Shaping a nanobody against a bacterial DUF6471 domain

A valine on a helix, flanked by alanine and isoleucine, offers a small greasy patch on our target, a bacterial DUF6471 domain-containing protein. Nearby lie lysine, arginine and glutamate side chains, and part of another helix. Every structure and outcome here is computed, with designs judged on their modelled interfaces and nothing measured.

The target sequence: MSQDWERKVKGMLKAELKRRDVTYQQLAEKLAVIGVSETPENIANKISRGRFSAVFLVQCLEVIGVTNVRLD

The starting nanobody: QVQLQESGGGLVQAGGSLRLSCAAAGRIGSAIGVGWFRQAPGKEREFVGTMTSIGNAIYYADSVKGRFIISRDNAKNTVYLQMNSLKPEDTAVYYCAAIFRDPNEDYVDVYWGQGTQVTVSS

The two are predicted to dock like this:
């Protein structure tokens, strides 16, 4: 089911943000420096749905310093 | 802490050029990205352009594309913004911002310069 995969992807990104204590506002600021324009509200919507692109995911992981992601 | 220092601002006539510099003591080589922003009086700060380590890419706002050029001198730990064909609309305080992966800490932070004034007269 696509909902199960969406839940896994959002859980993965939310876990990394929580581990690093990064708010959506802070994430938006970090993304802006690399030229990715996202409001905190749009970030929250994308993450809540779990329907963001792989590009968006990698951009987020990069600006919060994630080099490895565990799928388990 | 990382300190960013902008320089090169000033007064210039429309059609002229300026080159801004953003120098970072000791850590520019670990930057995930170095971007330029500007804020005109009474307006929100806006994105101008950025240089990222991701894909060695440079991105520009549409309003400056073709006129502004970002470049980097790693030996001097400096990023430049070459501004050509300047217009009165380019008048603003220009800020550099950098996002670094801290080698001693397990986090990434954003650092801002103090800004440099650019005034383009008609």
């Amino acid at each position: 089911m696509s909902q199960d995969w969406e839940r896994k992807v959002k859980g993965m990104l939310k876990a990394e943000l929580k581990r690093r204590d990064v708010t959506y506002q802070q994430l938006a600021e970090k993304l802006a420096v690399i030229g990715v324009s996202e409001t905190p509200e749009n970030i929250a919507n994308k993450i809540s749905r779990g329907r963001f692109s792989a590009v968006f995911l990698v951009q987020c992981l990069e600006v919060i310093g994630v080099t490895n992601v565990r799928l388990d | 802490q990382v300190q960013l220092q902008e320089s090169g601002g000033g007064l210039v006539q429309a059609g002229g050029s300026l080159r801004l510099s953003c120098a970072a003591a000791g850590r520019i080589g670990s930057a995930i990205g170095v971007g330029w922003f500007r804020q005109a009086p009474g307006k929100e700060r806006e994105f101008v352009g950025t240089m990222t380590s991701i894909g060695n890419a440079i991105y520009y706002a549409d309003s400056v594309k073709g006129r502004f050029i970002i470049s980097r001198d790693n030996a001097k730990n400096t990023v430049y913004l070459q501004m050509n064909s300047l217009k009165p609309e380019d008048t603003a305080v220009y800020y550099c911002a950098a996002i670094f992966r801290d080698p001693n800490e397990d986090y990434v932070d954003v650092y801002w310069g103090q800004g440099t004034q650019v005034t383009v007269s008609s």

Numbering runs sequentially along each chain, not by an antibody scheme. That valine is target V33, and the nanobody meets it with framework F37, T50 in CDR2, and I99 and V110 in CDR3. Nanobody I32 and I54 rest against target E62, F47 against target G35, and W112 hydrogen-bonds to target E29. Substitutions are always in the nanobody, and each mutant is built on the current lead, initially this starting design.

What happens with G to L at position 35, T to G at 52 and R to N at 101? Prediction: the modelled interface deteriorates sharply, with no reliable binding pose. Nanobody G35, in CDR1, only grazes target V33, while T52 packs against target I34 and R101 forms a salt bridge with target E62. Crowding, lost packing or lost charge could each be responsible.

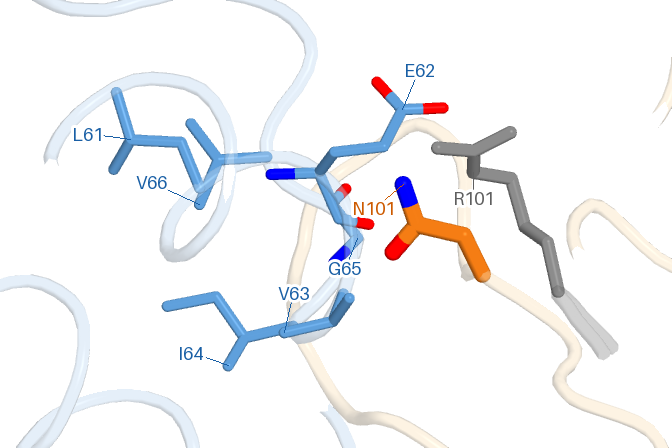
R to N at 101, overlaid on the earlier pose near target E62 and G65, with the old side chain gray, the new one orange and target residues blue. Dashes in these pictures mark polar contacts in a single prediction; a bond that most other predictions lack is treated as absent in the text.

How about T to Y at position 50, I to L at 54 and D to S at 109? Prediction: a large loss, and no convincing placement on the target. T50 hydrogen-bonds to the backbone of target V33 and leans on I34, where a tyrosine ring may not fit. Serine also gives up the salt bridge from D109 to target K30, and leucine reshapes the contact with target E62, so the cause is unresolved.

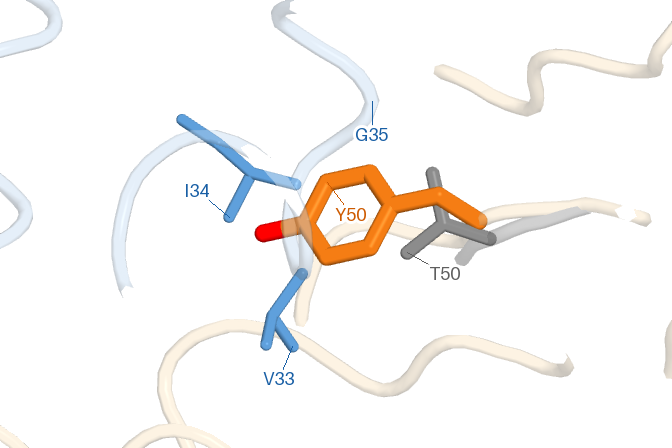
T to Y at 50, overlaid on the earlier pose beside target V33, I34 and G35.

Suppose we make G to F at position 35, I to L at 99 and D to G at 109? Prediction: the mutant ranks far worse and finds no dependable pose. I99 lies against target K30, V33 and V63, and leucine keeps its hydrophobic character. The ring at 35 and the removal of the acid at 109 are more drastic chemically, though nothing here separates their effects.

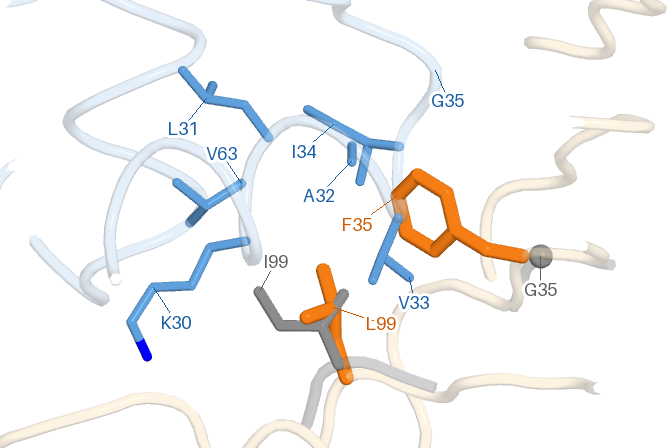
I to L at 99 and G to F at 35, overlaid on the earlier pose near target K30, V33 and V63.

What of I to P at position 99, V to A at 108 and V to T at 110, all in CDR3? Prediction: the combination is expected to reduce affinity, and its pose is uncertain. V108 packs on target V63 and I64, its backbone hydrogen-bonding to K30, and V110 covers target E29, K30 and V33. Each replacement offers less hydrophobic surface, and proline may also distort the loop.

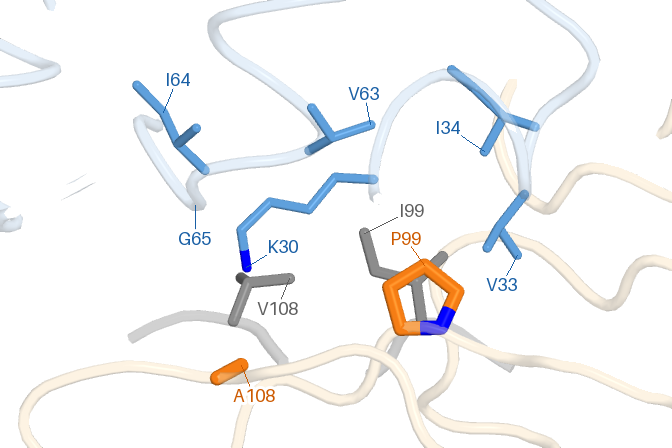
V to A at 108 and I to P at 99, overlaid on the earlier pose near target K30, V33, V63 and I64.

And G to S at position 35, R to I at 101 and D to E at 109? Prediction: binding is predicted to be severely impaired, with no trustworthy pose. Isoleucine cannot replace the salt bridge to target E62, and glutamate moves the charge that pairs with target K30. Even serine may be too much beside target V33, although position 35 is not tested alone.

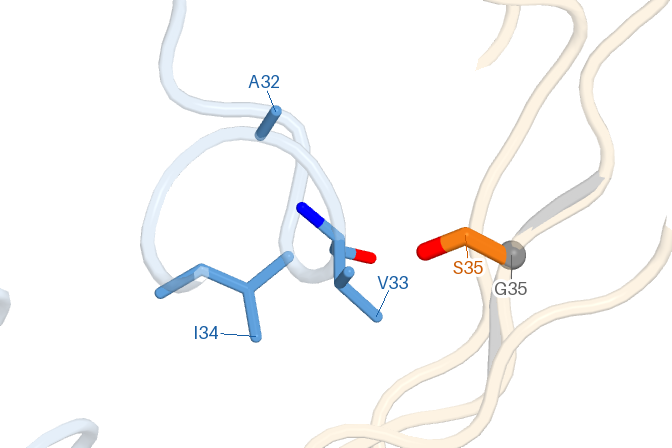
G to S at 35, overlaid on the earlier pose beside target A32, V33 and I34.

What follows from G to E at position 33 and V to I at 108? Prediction: a steep loss, without a well-defined complex. Nanobody G33, in CDR1, brushes target V33 and I34, so glutamate would bring bulk and charge to a greasy surface. Isoleucine may separately overfill the space against target V63 and I64.

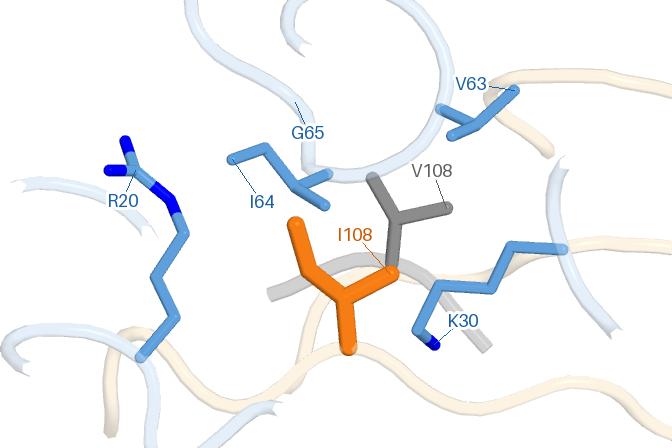
V to I at 108, with target K30, V63 and I64.

What does V to T at position 108 do by itself? Prediction: the modelled interface improves. Threonine keeps valine's packing on target V63 and I64 and its backbone hydrogen bond to K30. It adds hydrogen bonding to target K30 and to the backbone of V63, suggesting that this spot suits a valine-sized side chain with a hydroxyl. Nearby, nanobody D106 gains a salt bridge with target R20, and Y107 settles against that arginine. This mutant becomes the current lead.

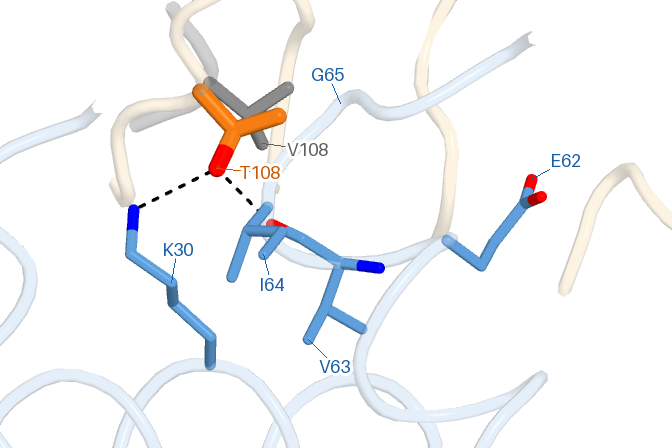
V to T at 108, with target K30, V63 and I64.

Where do I to N at position 54, R to L at 101 and Y to Q at 107 take us? Prediction: the ranking is about the same. Position 54 leaves target E62, position 101 leaves target G65, where the arginine rests in this lead, and glutamine only skims target R20. Nanobody V110 also slips off target E29, while the backbone of S53 gains a hydrogen bond to target E62. The lost contacts are apparently minor or compensated. The lead stands.

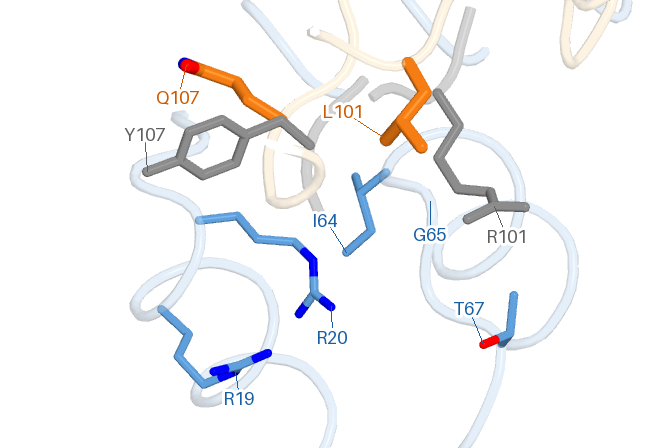
R to L at 101 and Y to Q at 107, near target R20, I64 and G65.

Does T to S at position 52 matter? Prediction: the modelled interface is essentially unchanged. Serine packs on target I34 as threonine does, so threonine's methyl group seems to contribute little. The substitution is not carried forward.

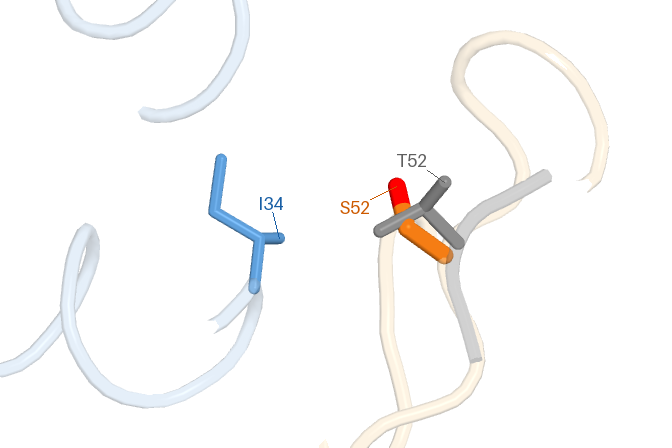
T to S at 52, beside target I34.

How does the nanobody take A to L at position 98 with V to D at 110? Prediction: it ranks much worse, and no credible pose emerges. A98, in CDR3, just reaches target V33, and leucine may crowd it. Aspartate puts a negative charge where valine lies against target V33, K30 and the acidic E29, plausibly costing packing and adding repulsion.

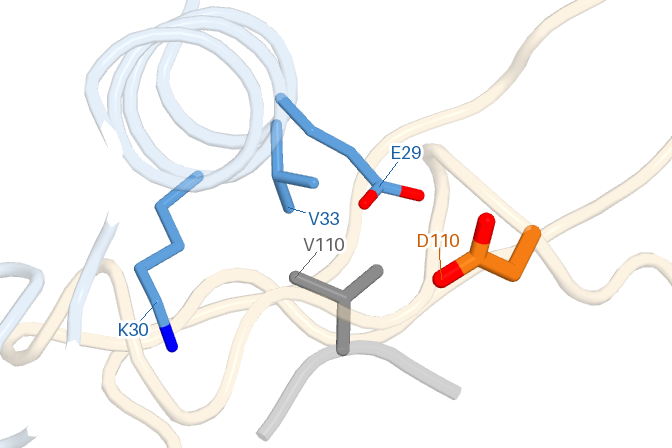
V to D at 110, overlaid on the earlier pose near target E29, K30 and V33.

What about T to W at position 52 with I to D at 99? Prediction: the pair is expected to reduce affinity greatly, leaving the pose undetermined. Tryptophan is far bulkier than the threonine against target I34. Aspartate might seem a partner for target K30, but this position also faces V33 and V63, where burying a charge is probably costly. Either substitution could account for the result.

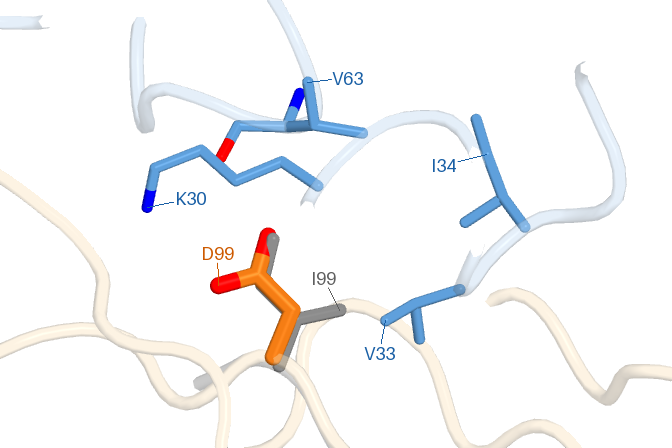
I to D at 99, with target K30, V33 and V63.

Now, T to I at position 52 with I to L at 99? Prediction: a gain. The partners stay the same, target I34 for position 52 and target K30, V33 and V63 for position 99. A more hydrophobic side chain at 52 or a better-fitting shape at 99 may explain it, but the contacts cannot say which. Leucine at 99 is evidently acceptable here, which casts suspicion on the other substitutions in its earlier mutant. Both changes enter the current lead.

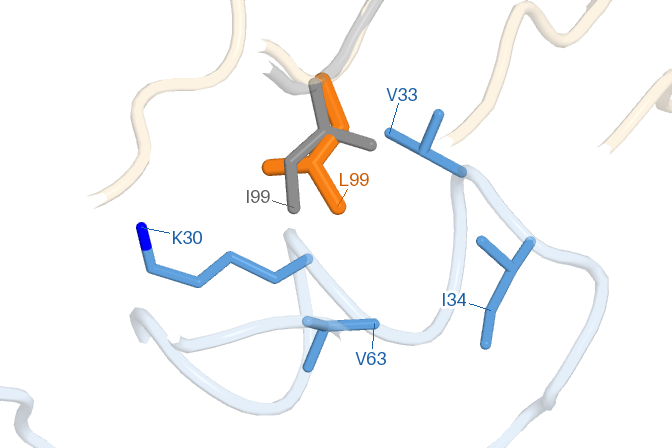
I to L at 99, with target K30, V33, I34 and V63.

What comes of G to D at position 35 and L to F at 99? Prediction: the modelled interface deteriorates badly, and the nanobody cannot be placed with confidence. Aspartate brings charge close to target V33, and phenylalanine may be too broad for leucine's place among target K30, V33 and V63. Every replacement of nanobody G35 so far accompanies a large predicted loss, though always alongside other changes.

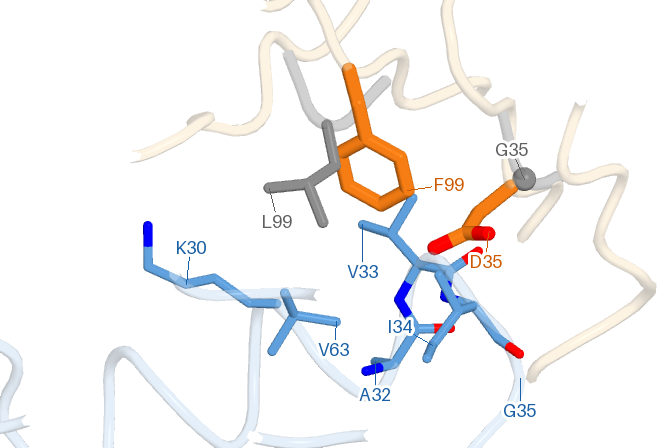
L to F at 99 and G to D at 35, overlaid on the earlier pose near target K30, V33 and V63.

How do R to Y at position 101, Y to R at 107 and D to A at 109 fare? Prediction: together they are predicted to improve binding. Tyrosine keeps arginine's packing on target G65 but drops its hydrogen bond to that backbone. Position 107, which in this lead only grazes target I64, now packs on target R20 and hydrogen-bonds to its backbone. Like charges can coexist here, perhaps helped by nanobody D106. D109 by now hardly touches target K30, and alanine does likewise. The new R20 contacts are a plausible, unisolated cause, and all three substitutions join the current lead.

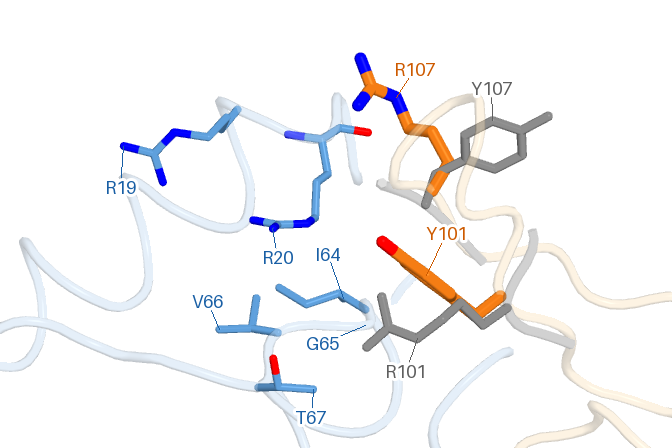
Y to R at 107 and R to Y at 101, near target R19, R20, I64 and G65.

What if we make I to L at position 52, R to F at 107 and A to G at 109? Prediction: the mutant ranks worse. Leucine still meets target I34, and glycine stays marginal to target K30. Phenylalanine, which has no side-chain hydrogen-bond donor, loses arginine's hold on target R20 altogether. That is the likeliest cause, though glycine may also loosen the loop.

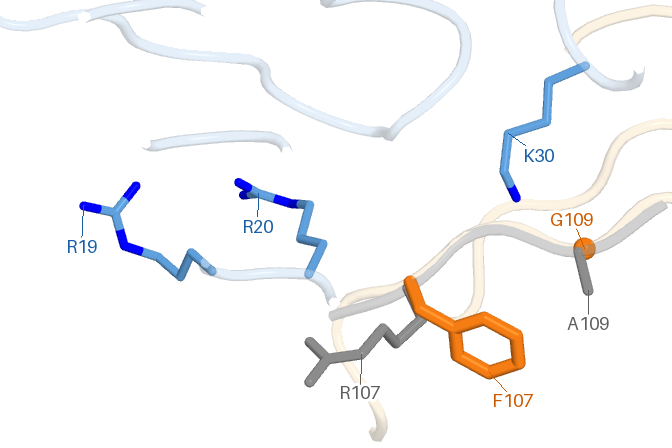
R to F at 107 and A to G at 109, near target R19, R20 and K30.

What is the effect of T to F at position 50 alone? Prediction: a large loss, with no secure pose, and this time one substitution is responsible. Phenylalanine lacks the hydroxyl that can bond to the backbone of target V33, and puts a ring where threonine nestles against I34. The earlier tyrosine mutant agrees, suggesting that this position needs a small side chain.

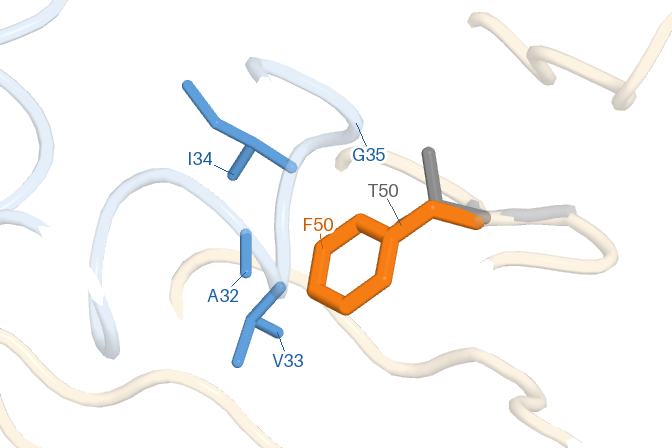
T to F at 50, overlaid on the earlier pose beside target V33 and I34.

How about V to I at position 110? Prediction: no appreciable change in rank. Isoleucine covers the same target residues, E29, K30 and V33, while nanobody W112 loses its hydrogen bond to target E29. Extra packing may offset that loss, or the bond may matter little. Valine stays.

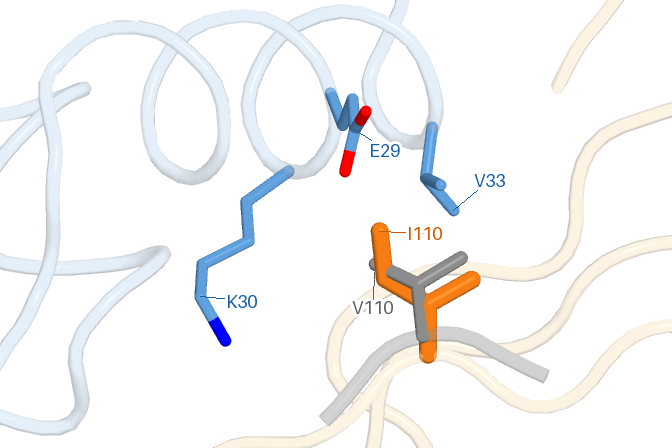
V to I at 110, with target E29, K30 and V33.

And G to N at position 55? Prediction: the modelled interface holds about level. Neither side chain at this CDR2 position makes lasting contact with the target, which probably explains the indifference. The current lead keeps glycine.

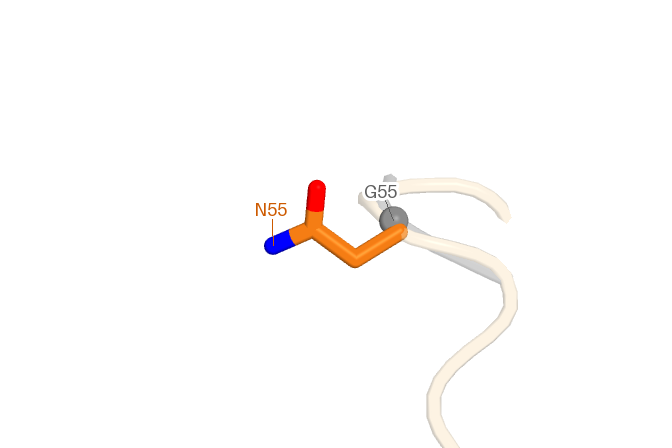
G to N at 55, with no target residue near enough to be drawn.

The best design overall is therefore the current lead, carrying I52, L99, Y101, R107, T108 and A109. It ranks far better than the start, and its interface is predicted with confidence.

Its sequence: QVQLQESGGGLVQAGGSLRLSCAAAGRIGSAIGVGWFRQAPGKEREFVGTMISIGNAIYYADSVKGRFIISRDNAKNTVYLQMNSLKPEDTAVYYCAALFYDPNEDRTAVYWGQGTQVTVSS

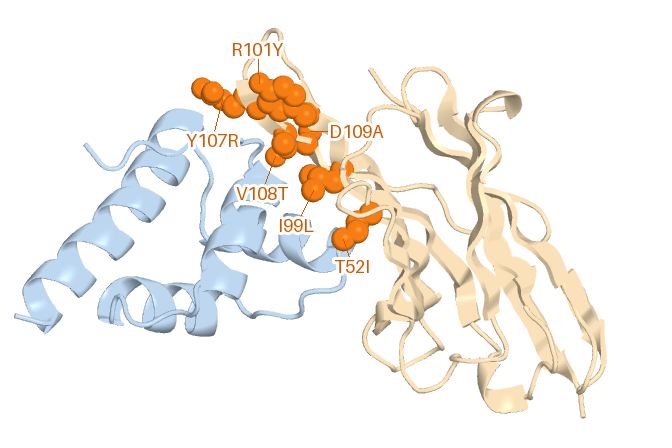
The whole final complex, with the target pale blue, the nanobody pale orange and side chains that differ from the start as orange spheres.

So what does this target want? The predictions favor close hydrophobic cover for target V33, I34 and V63, supplied by nanobody F37, I52, L99 and V110, with medium-sized aliphatic residues at 52, 99 and 110. They favor threonine at 50 and 108, where a small side chain can both pack and hydrogen-bond to the target's backbone, with T108 also engaging target K30. At the edge, they favor nanobody D106 and R107 against target R20. The starting salt bridges from 101 and 109 appear dispensable in the later leads, and positions 54 and 55 seem permissive.

The clearest thing to avoid is an aromatic ring at 50. On the weaker evidence of combined substitutions, the predictions also favor keeping nanobody G33, G35 and A98 small, keeping acids away from 99 and 110, and avoiding large rings at 52 and 99.